# Nanobody replacements against a dihydrodipicolinate synthase family protein

The target was a dihydrodipicolinate synthase family protein from Gammaproteobacteria, possibly a single domain of it.

Target sequence: MATNLRGVMAALLTPFDQQQALDKASLRRLVQFNIQQGIDGLYVGGSTGEAFVQSLSEREQVLEIVAAEAKGQIKLIAPVGCVSTAESQQLAASAKRYGFDAVSA

Starting nanobody, numbered sequentially along the chain: QVQLQESGGGLVQAGGSLRLSCAASGTISNFDRMGWYRQAPGKEREFVAAITSSGSTNYADSVKGRFTISRDNAKNTVYLQMNSLKPEDTAVYYCAVVYWDAGSVDIDRYWGQGTQVTVSS

Predicted starting complex, target first:
Amino acid sequence: MATNLRGVMAALLTPFDQQQALDKASLRRLVQFNIQQGIDGLYVGGSTGEAFVQSLSEREQVLEIVAAEAKGQIKLIAPVGCVSTAESQQLAASAKRYGFDAVSA
Amino acid sequence: QVQLQESGGGLVQAGGSLRLSCAASGTISNFDRMGWYRQAPGKEREFVAAITSSGSTNYADSVKGRFTISRDNAKNTVYLQMNSLKPEDTAVYYCAVVYWDAGSVDIDRYWGQGTQVTVSS
Repeated sequence: MATNLRGVMAALLTPFDQQQALDKASLRRLVQFNIQQGIDGLYVGGSTGEAFVQSLSEREQVLEIVAAEAKGQIKLIAPVGCVSTAESQQLAASAKRYGFDAVSA
Repeated sequence: QVQLQESGGGLVQAGGSLRLSCAASGTISNFDRMGWYRQAPGKEREFVAAITSSGSTNYADSVKGRFTISRDNAKNTVYLQMNSLKPEDTAVYYCAVVYWDAGSVDIDRYWGQGTQVTVSS
């Protein structure tokens, strides 16, 4: 008989370097770290991160890198409710294009 | 409900091989990820290997090149072939299977009861 527990979700913090630019290498390492620790899903770019200070282009870049690094090993959820309606639709479309499993408002 | 039946554990000398199996039965037959974790005495449970429904694999660095994960979707079964075993591989090995629906934030994870692997020097 199997024990059912809810899968573990974590919020993925977006790393920046000393020049306040996206630290792509650290972002990739954080994705792999979560997979190796047994995390089942990631919230990418939500209100617990720095989503409100990033451009739409920067948020889309984070989604693309995270999806490419995860390679389907972990459930990916993109919170999109913290931007305008038009921007939320664009970000949701990008998340689907990159292979995210869900978006949330 | 999901039931997991693990098998294949045991005692083996260093350098030897074992093959673990975990058959899943019940109401879910299309798990998004099937895999293995292990827990040695006094240590936290650690990831060993996982395979997705599309066949994508991931391995802990400590087992790369020695362990091979595979799955048989028709039998709803995941396998771990463990070669070149070392004493530090001694642990209880747990099968874990994960299911999620597209468009949902929910994730279901199921754990087996574990099978002991002991590698003697």

All structures and outcomes here were computational predictions, untested by experiment.

## 1. S104D/D106S/I107Y

S104D/D106S/I107Y, in CDR3, was predicted to bind far worse than the parent, here the starting nanobody. The parent's S104 and D106 had hydrogen-bonded through their backbones to target K75, and D106 had formed a salt bridge with target R6. Its I107 had paired backbones with target G7 and nestled against M9, D40 and K75. Serine could not keep the salt bridge, but the mutant had no reliable pose from which to apportion blame.

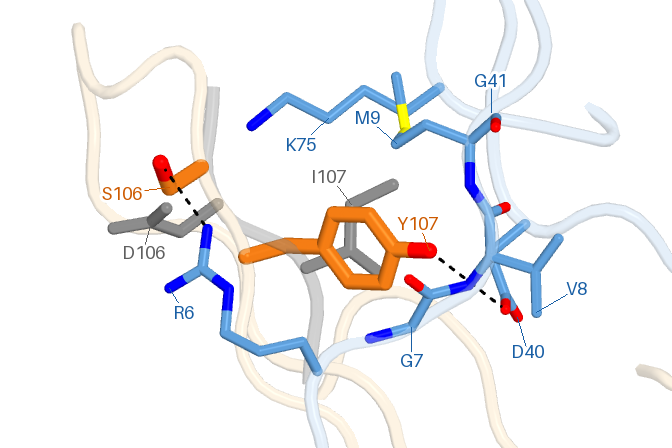
I107Y and D106S near target R6, G7, D40 and K75, with old side chains gray, new ones orange and target residues blue. In every panel, a dashed line is a polar contact in that particular model; only those that persist from model to model count as bonds in the text.

## 2. T52R

T52R, in CDR2, was predicted to weaken binding. The parent's small threonine had rested against Q73 in a target loop. Arginine is much longer and positively charged, and perhaps could not be accommodated in this parent, but the mutant's placement was too uncertain to show why.

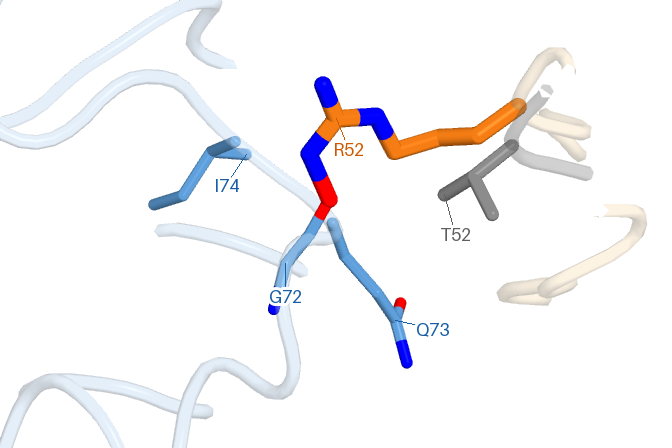
T52R beside target G72, Q73 and I74.

## 3. S56P

S56P left predicted binding about the same, and the parent was retained. Serine in CDR2 had made a backbone hydrogen bond to target Q73, whereas the proline ring lay against target G72. Binder Y110 also lost touch with target A2. The gain and losses may have roughly cancelled.

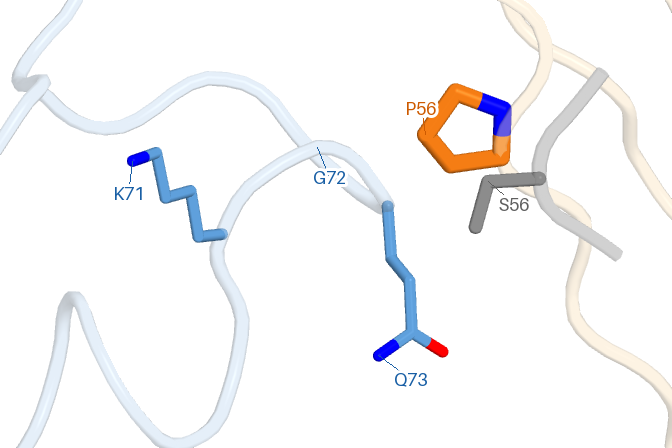
S56P beside target K71, G72 and Q73.

## 4. A50E/G103Y/R109Y

Predicted binding weakened sharply with A50E/G103Y/R109Y, and no dependable pose emerged. In the parent, A50 had only grazed target Q73, and G103 had paired backbones with target D101. R109 in CDR3 had done much more, hydrogen-bonding with target N4, L5 and G38 and forming a salt bridge with D40. Losing that charge pair was a plausible cause, although the added bulk at binder positions 50 and 103 could also have hurt.

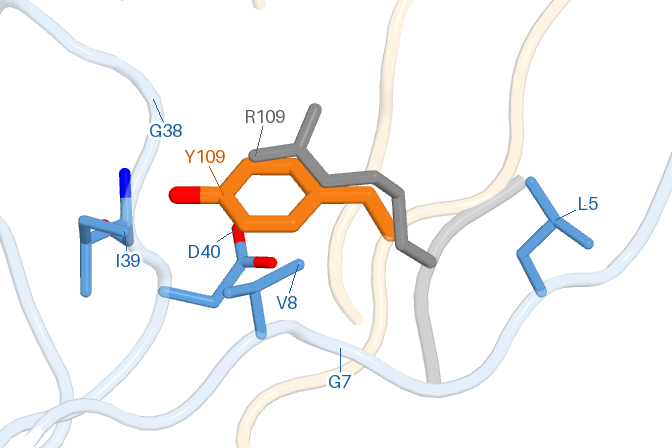
R109Y near target L5, G38 and D40, with the mutant laid onto the parent's pose.

## 5. T52G/N58K/R109M

T52G/N58K/R109M was predicted to bind much worse. Glycine removed the side chain that had touched target Q73. Lysine displaced N58 of CDR2, which had met the target helix by leaning on I35 and hydrogen-bonding to Q36. Methionine kept some of R109's length but no charge for target D40. Without a trustworthy pose, these possible costs could not be separated.

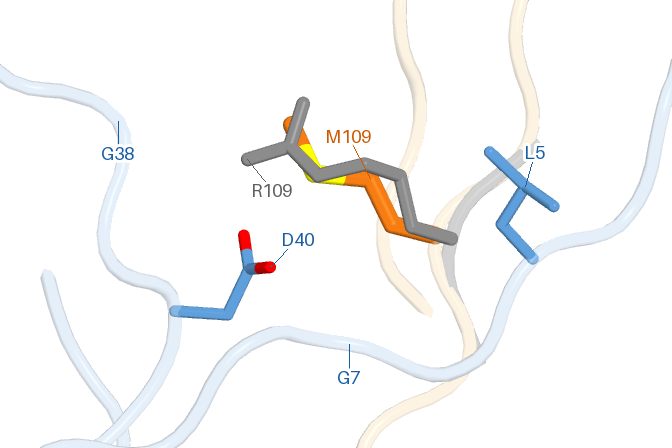
R109M near target L5, G38 and D40, with the mutant superimposed on the parent's pose.

## 6. T52R/G103D/S104D

T52R/G103D/S104D was predicted to strengthen binding and became the parent. Where threonine had merely touched target Q73, R52 lay along Q73 and I74, hydrogen-bonded to the backbones of G72 and I74, and formed a salt bridge with target D101. Arginine suits such a site, since its tip can serve both backbone carbonyls and an acid.

Binder D103 gave up glycine's bond to target D101, while D104 kept the backbone bond to target K75. Elsewhere, binder R33 and D61 gained hydrogen bonds to target I39 and Q36, respectively, and some contacts of binder Y37, W100 and D106 disappeared. Because T52R alone had fared worse, the benefit apparently depended on one or both aspartates, perhaps through a shift in CDR3.

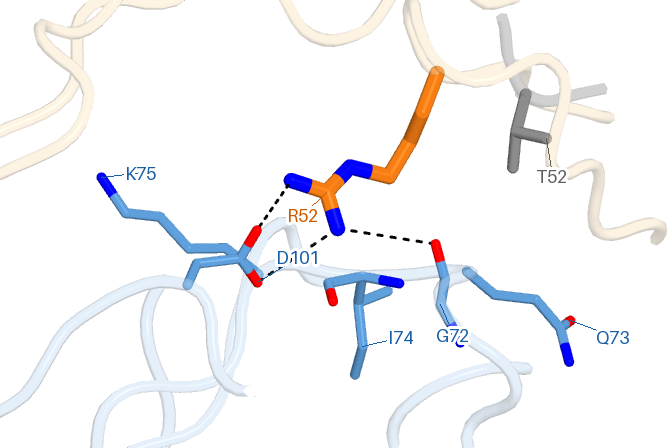
T52R with target G72, Q73, I74 and D101.

## 7. N58R/Y59L/R109L

For N58R/Y59L/R109L, the prediction was far weaker binding, with no credible placement on the target. The parent's N58 had sat against target I35 and Q73, and its Y59 had made a backbone hydrogen bond to Q36. Leucine at binder position 109 could supply neither arginine's salt bridge with target D40 nor its side-chain bond to G38. That loss was a likely contributor, though the CDR2 replacements were also suspects.

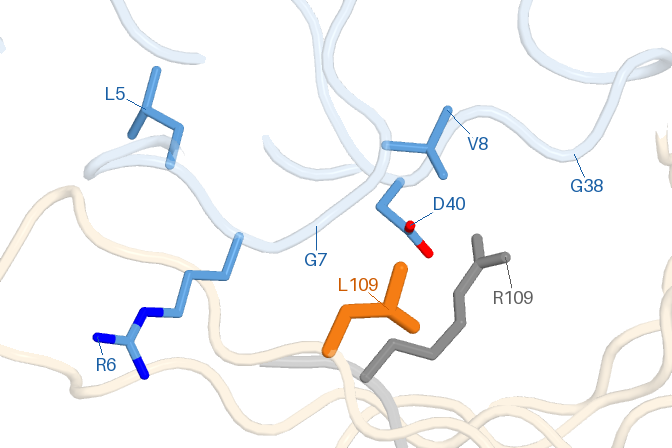
R109L near target L5, G38 and D40.

## 8. T57S/N58R/V105M

T57S/N58R/V105M was predicted to weaken binding greatly. Binder T57 had only brushed target Q73, N58 had contacted target I35 and Q73, and V105 had made a hydrophobic contact with I77 on a target strand. The longer arginine and methionine may have crowded these sites, but the pose was too doubtful to confirm it.

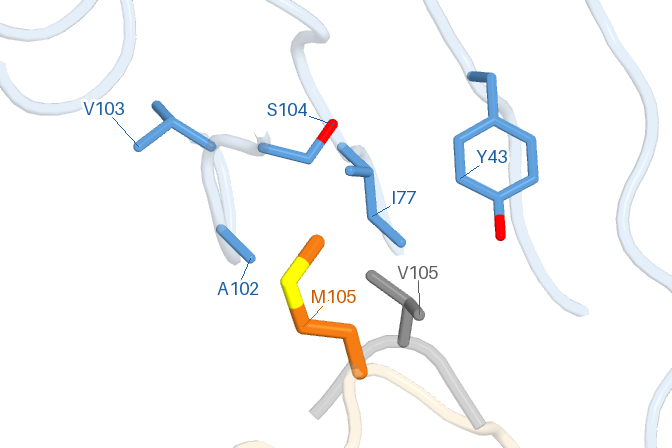
V105M near target Y43, I77 and A102.

## 9. S56P

On the current parent, S56P was predicted to bind better and was carried forward. Serine here had only skimmed target K71, G72 and Q73, whereas proline settled against G72 and Q73. Binder R33 and T57 also picked up hydrogen bonds to target Q73. In mutant 3, the same replacement had cost a backbone hydrogen bond. With that bond already absent, proline's packing and rigidity probably came at little cost.

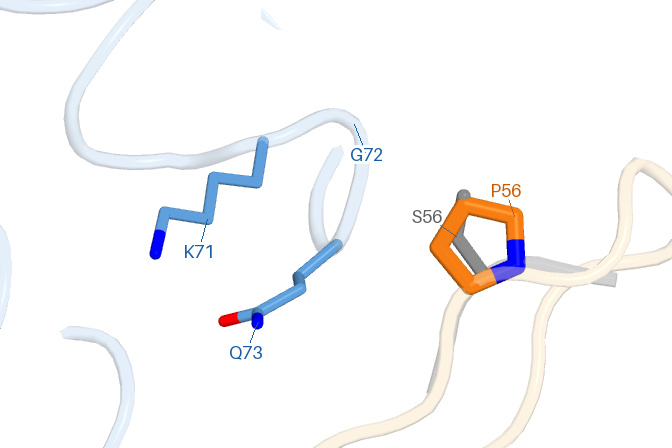
S56P alongside target K71, G72 and Q73.

## 10. R52W/I107R/R109K

R52W/I107R/R109K was predicted to bind far worse, and its position on the target was unresolved. Tryptophan removed R52's charge pairing with target D101, while arginine put a charge where I107 had packed near target M9 and K75. Lysine preserved the charge of binder R109 but lacked its broad hydrogen-bonding tip. With such disruptive companions, this was no clean test of lysine.

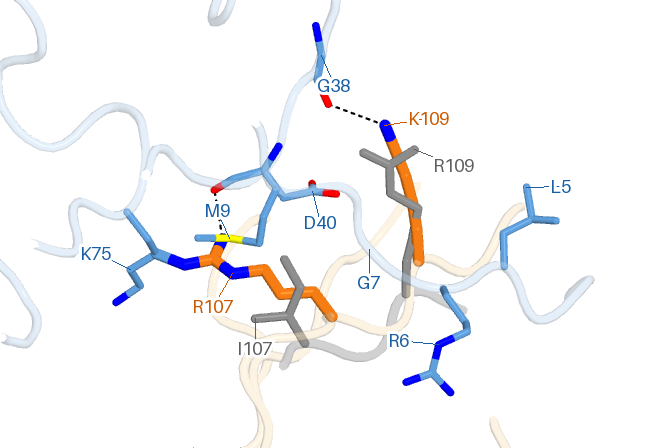
I107R and R109K near target G7, M9, G38, D40 and K75.

## 11. R52I/V105M/R109A

A large weakening of binding was predicted for R52I/V105M/R109A. It removed the arginines that had paired with target D101 and D40, and lengthened the valine that had touched target I77. No convincing pose remained, but the result was consistent with those target acids needing positive partners.

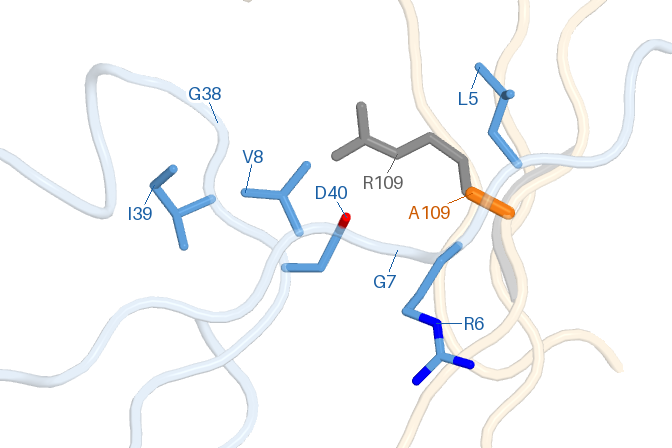
R109A near target L5, G38 and D40.

## 12. A102G/V105P/I107Y

A102G/V105P/I107Y, all in CDR3, was predicted to strengthen binding and became the new parent. Binder A102 had made no lasting contact, but G102 formed a backbone hydrogen bond to target K75. P105 exchanged valine's contact with target I77 for a backbone bond with M9. Y107 kept the backbone pairing with target G7, lay against G7, V8 and D40, and added a hydrogen bond to D40, which isoleucine's side chain could not offer.

Binder R33 and V98 also closed in on target D40, and W100 on target M9. Glycine and proline may have reshaped the loop to suit tyrosine, but no replacement could be credited alone. I107Y had, after all, been part of the poorly faring mutant 1.

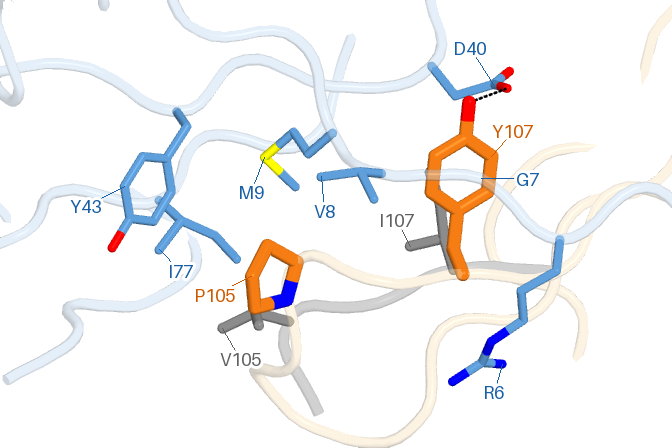
I107Y and V105P with target G7, V8, M9, D40 and I77.

## 13. P56Q/Y107L/Y110F

P56Q/Y107L/Y110F was predicted to bind worse. Q56 kept proline's contacts and added a hydrogen bond to the backbone of target K71, although binder T57 lost its bond to target Q73. L107 touched target M9, D40 and K75 but lacked tyrosine's hydrogen bonds to G7 and D40. F110 did not maintain Y110's contacts with target A2 and N4, and binder W100 slipped from target M9 and D40 toward A102. The CDR3 losses probably outweighed the gains.

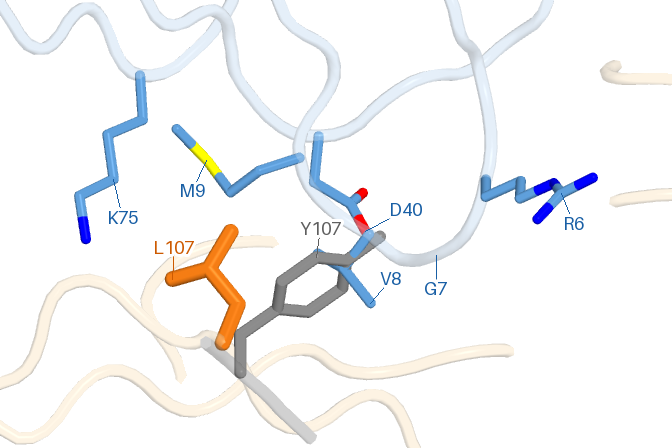
Y107L with target G7, M9, D40 and K75.

## 14. R33H

R33H, in CDR1, was predicted to weaken binding severely. Arginine had formed a salt bridge with target D40 and hydrogen-bonded to the backbones of I39 and Q73. Histidine, shorter and mostly uncharged, only rested against D40. Binder D61, W100 and G102 also lost contacts. As a lone replacement, this was direct evidence for the importance of R33, probably because its reach and charge tied neighboring target loops to the binder.

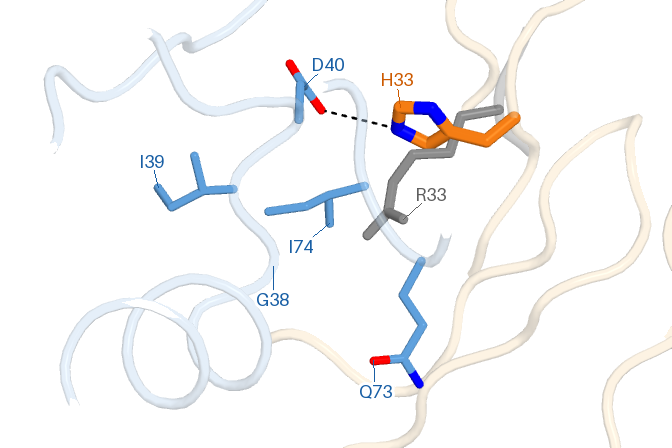
R33H with target I39, D40 and Q73.

## 15. R52Y/D103N/Y110R

R52Y/D103N/Y110R yielded much weaker predicted binding and no reliable pose. Tyrosine could not reproduce R52's salt bridge with target D101. Asparagine neutralized binder D103, which had touched target A102, and arginine replaced the ring of Y110 that had lain on target A2 and N4. Any of these could have contributed.

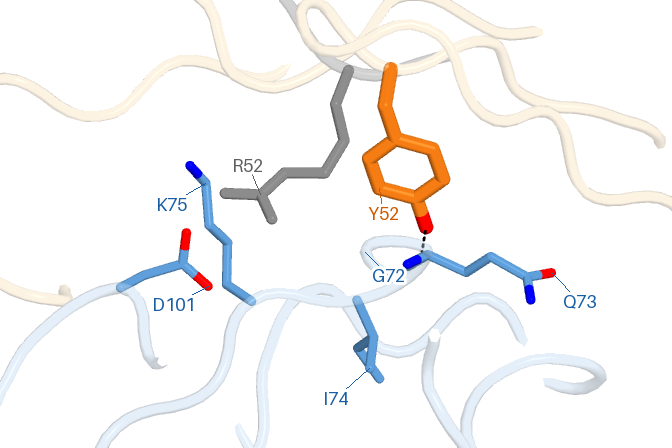
R52Y near target G72, Q73, I74 and D101.

## 16. S54D/D103G/Y107I

S54D/D103G/Y107I was predicted to bind far worse, and the nanobody adopted a different pose. In the parent, S54 had made no persistent contact, D103 had touched target A102, and Y107 had bonded to target G7 and D40. Now D54, G103 and I107 only grazed target V53, E64 and K24, respectively. Both CDR3 replacements restored starting residues, suggesting that the loop's accumulated changes depended on one another, although S54D could not be ruled out.

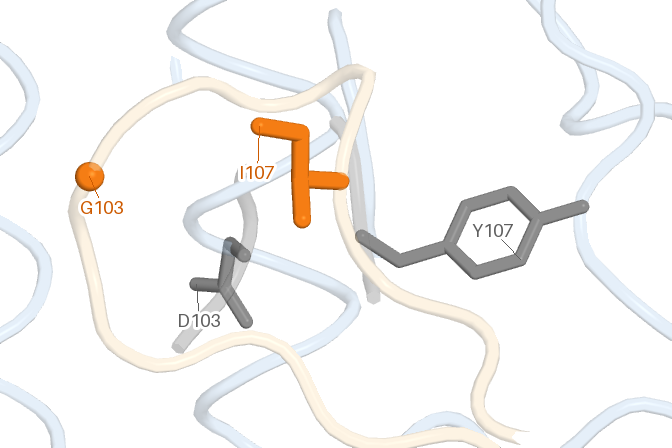
Y107I and D103G with the parent laid onto the new pose, where no target residue was close enough to draw.

## 17. R52T/Y107G/Y110H

With R52T/Y107G/Y110H, predicted binding fell steeply. Threonine was too short and lacked the charge for R52's link to target D101. Glycine removed Y107's ring from target V8 and D40, and histidine altered the residue that had covered target A2 and N4. The mutant could not be placed with confidence, perhaps because several sites were weakened together.

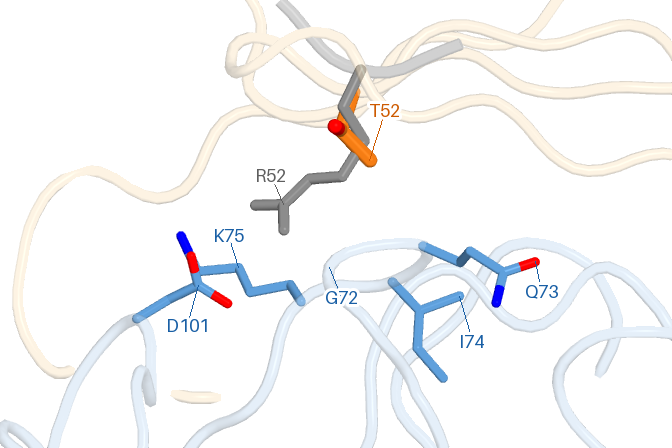
R52T near target G72, Q73, I74 and D101.

## 18. P105D

P105D made little difference to predicted binding, so the parent stayed. Proline's backbone bond with target M9 vanished, and aspartate only brushed target Y43. Binder W100, G102 and D103 lost contacts, while binder Y37 and R109 gained them with target G38 and V8, respectively. Proline thus seemed dispensable in this parent, perhaps because the interface could readjust.

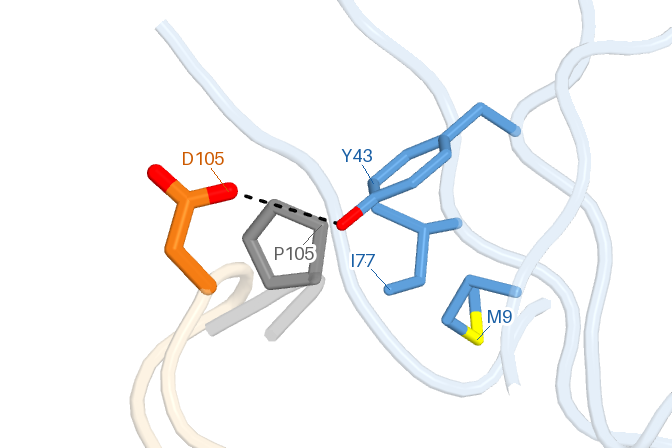
P105D near target M9, Y43 and I77.

## 19. G102E/D103W/Y107V

G102E/D103W/Y107V was predicted to weaken binding. E102 lost glycine's backbone bond to target K75, and W103 found no stable partner where aspartate had touched target A102. V107 kept the pairing with target G7 and touched M9 but no longer engaged D40. Binder R33 also lost its bonds to target I39 and Q73, and V98 left target D40. Loosening around that acid was a plausible explanation.

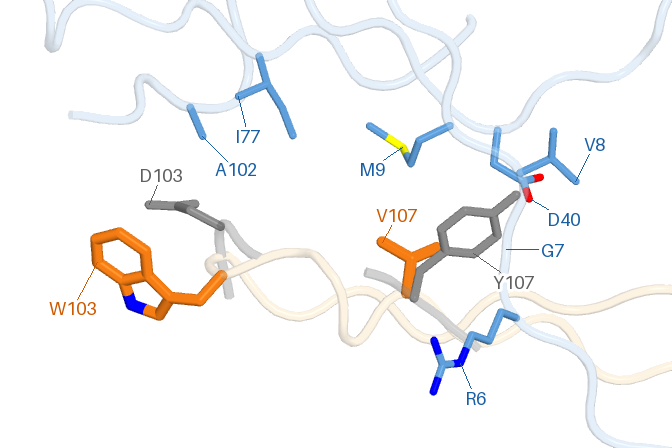
Y107V and D103W with target G7, M9, D40 and A102.

## The best design and what the target favored

The best design was mutant 12, carrying T52R/S56P/A102G/G103D/S104D/V105P/I107Y relative to the start. It was predicted to bind far better than the starting nanobody, with moderate confidence in the modelled interface.

Final sequence: QVQLQESGGGLVQAGGSLRLSCAASGTISNFDRMGWYRQAPGKEREFVAAIRSSGPTNYADSVKGRFTISRDNAKNTVYLQMNSLKPEDTAVYYCAVVYWDGDDPDYDRYWGQGTQVTVSS

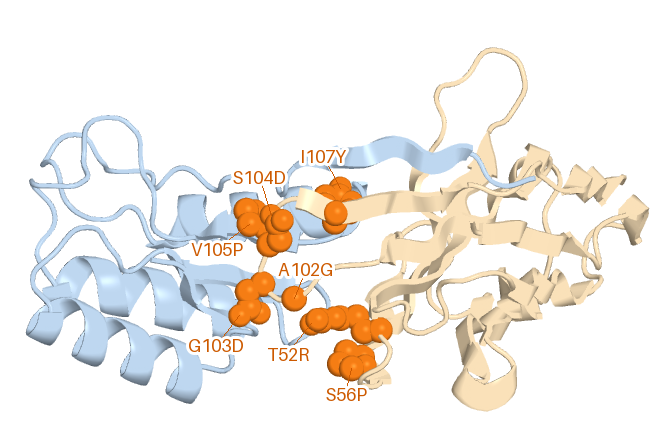
The whole final complex, with the target pale blue, the binder pale orange and side chains that differ from the start as orange spheres.

The predictions favored surrounding target D40 with long, positive side chains and hydrogen-bond donors, supplied by binder R33, R109 and Y107. The evidence was clearest for R33. Every mutant lacking R109 fared far worse, and every move away from Y107 also lost ground, but always alongside other replacements.

At the target's G72–I74 loop, the predictions favored arginine at binder position 52, reaching to target D101, provided it came with the CDR3 changes of mutant 6. Compact, rigid proline at position 56 helped in that setting.

The modelled interface also rested on backbone pairing of binder Y107, R109 and W111 with target G7, L5 and T3, respectively. The aromatic rings of binder W100 and Y110 covered target M9/D40/K75 and A2/N4, while binder N58, Y59 and D61 held the target helix at I35 and Q36. Binder position 105 accepted either proline or aspartate.

The predictions argued against removing the arginines facing target D40 and D101, and against combinations that shrank binder Y107 or lengthened N58. They also cautioned against judging a replacement in only one parent or combination, since T52R, S56P and I107Y each appeared with different outcomes in different company.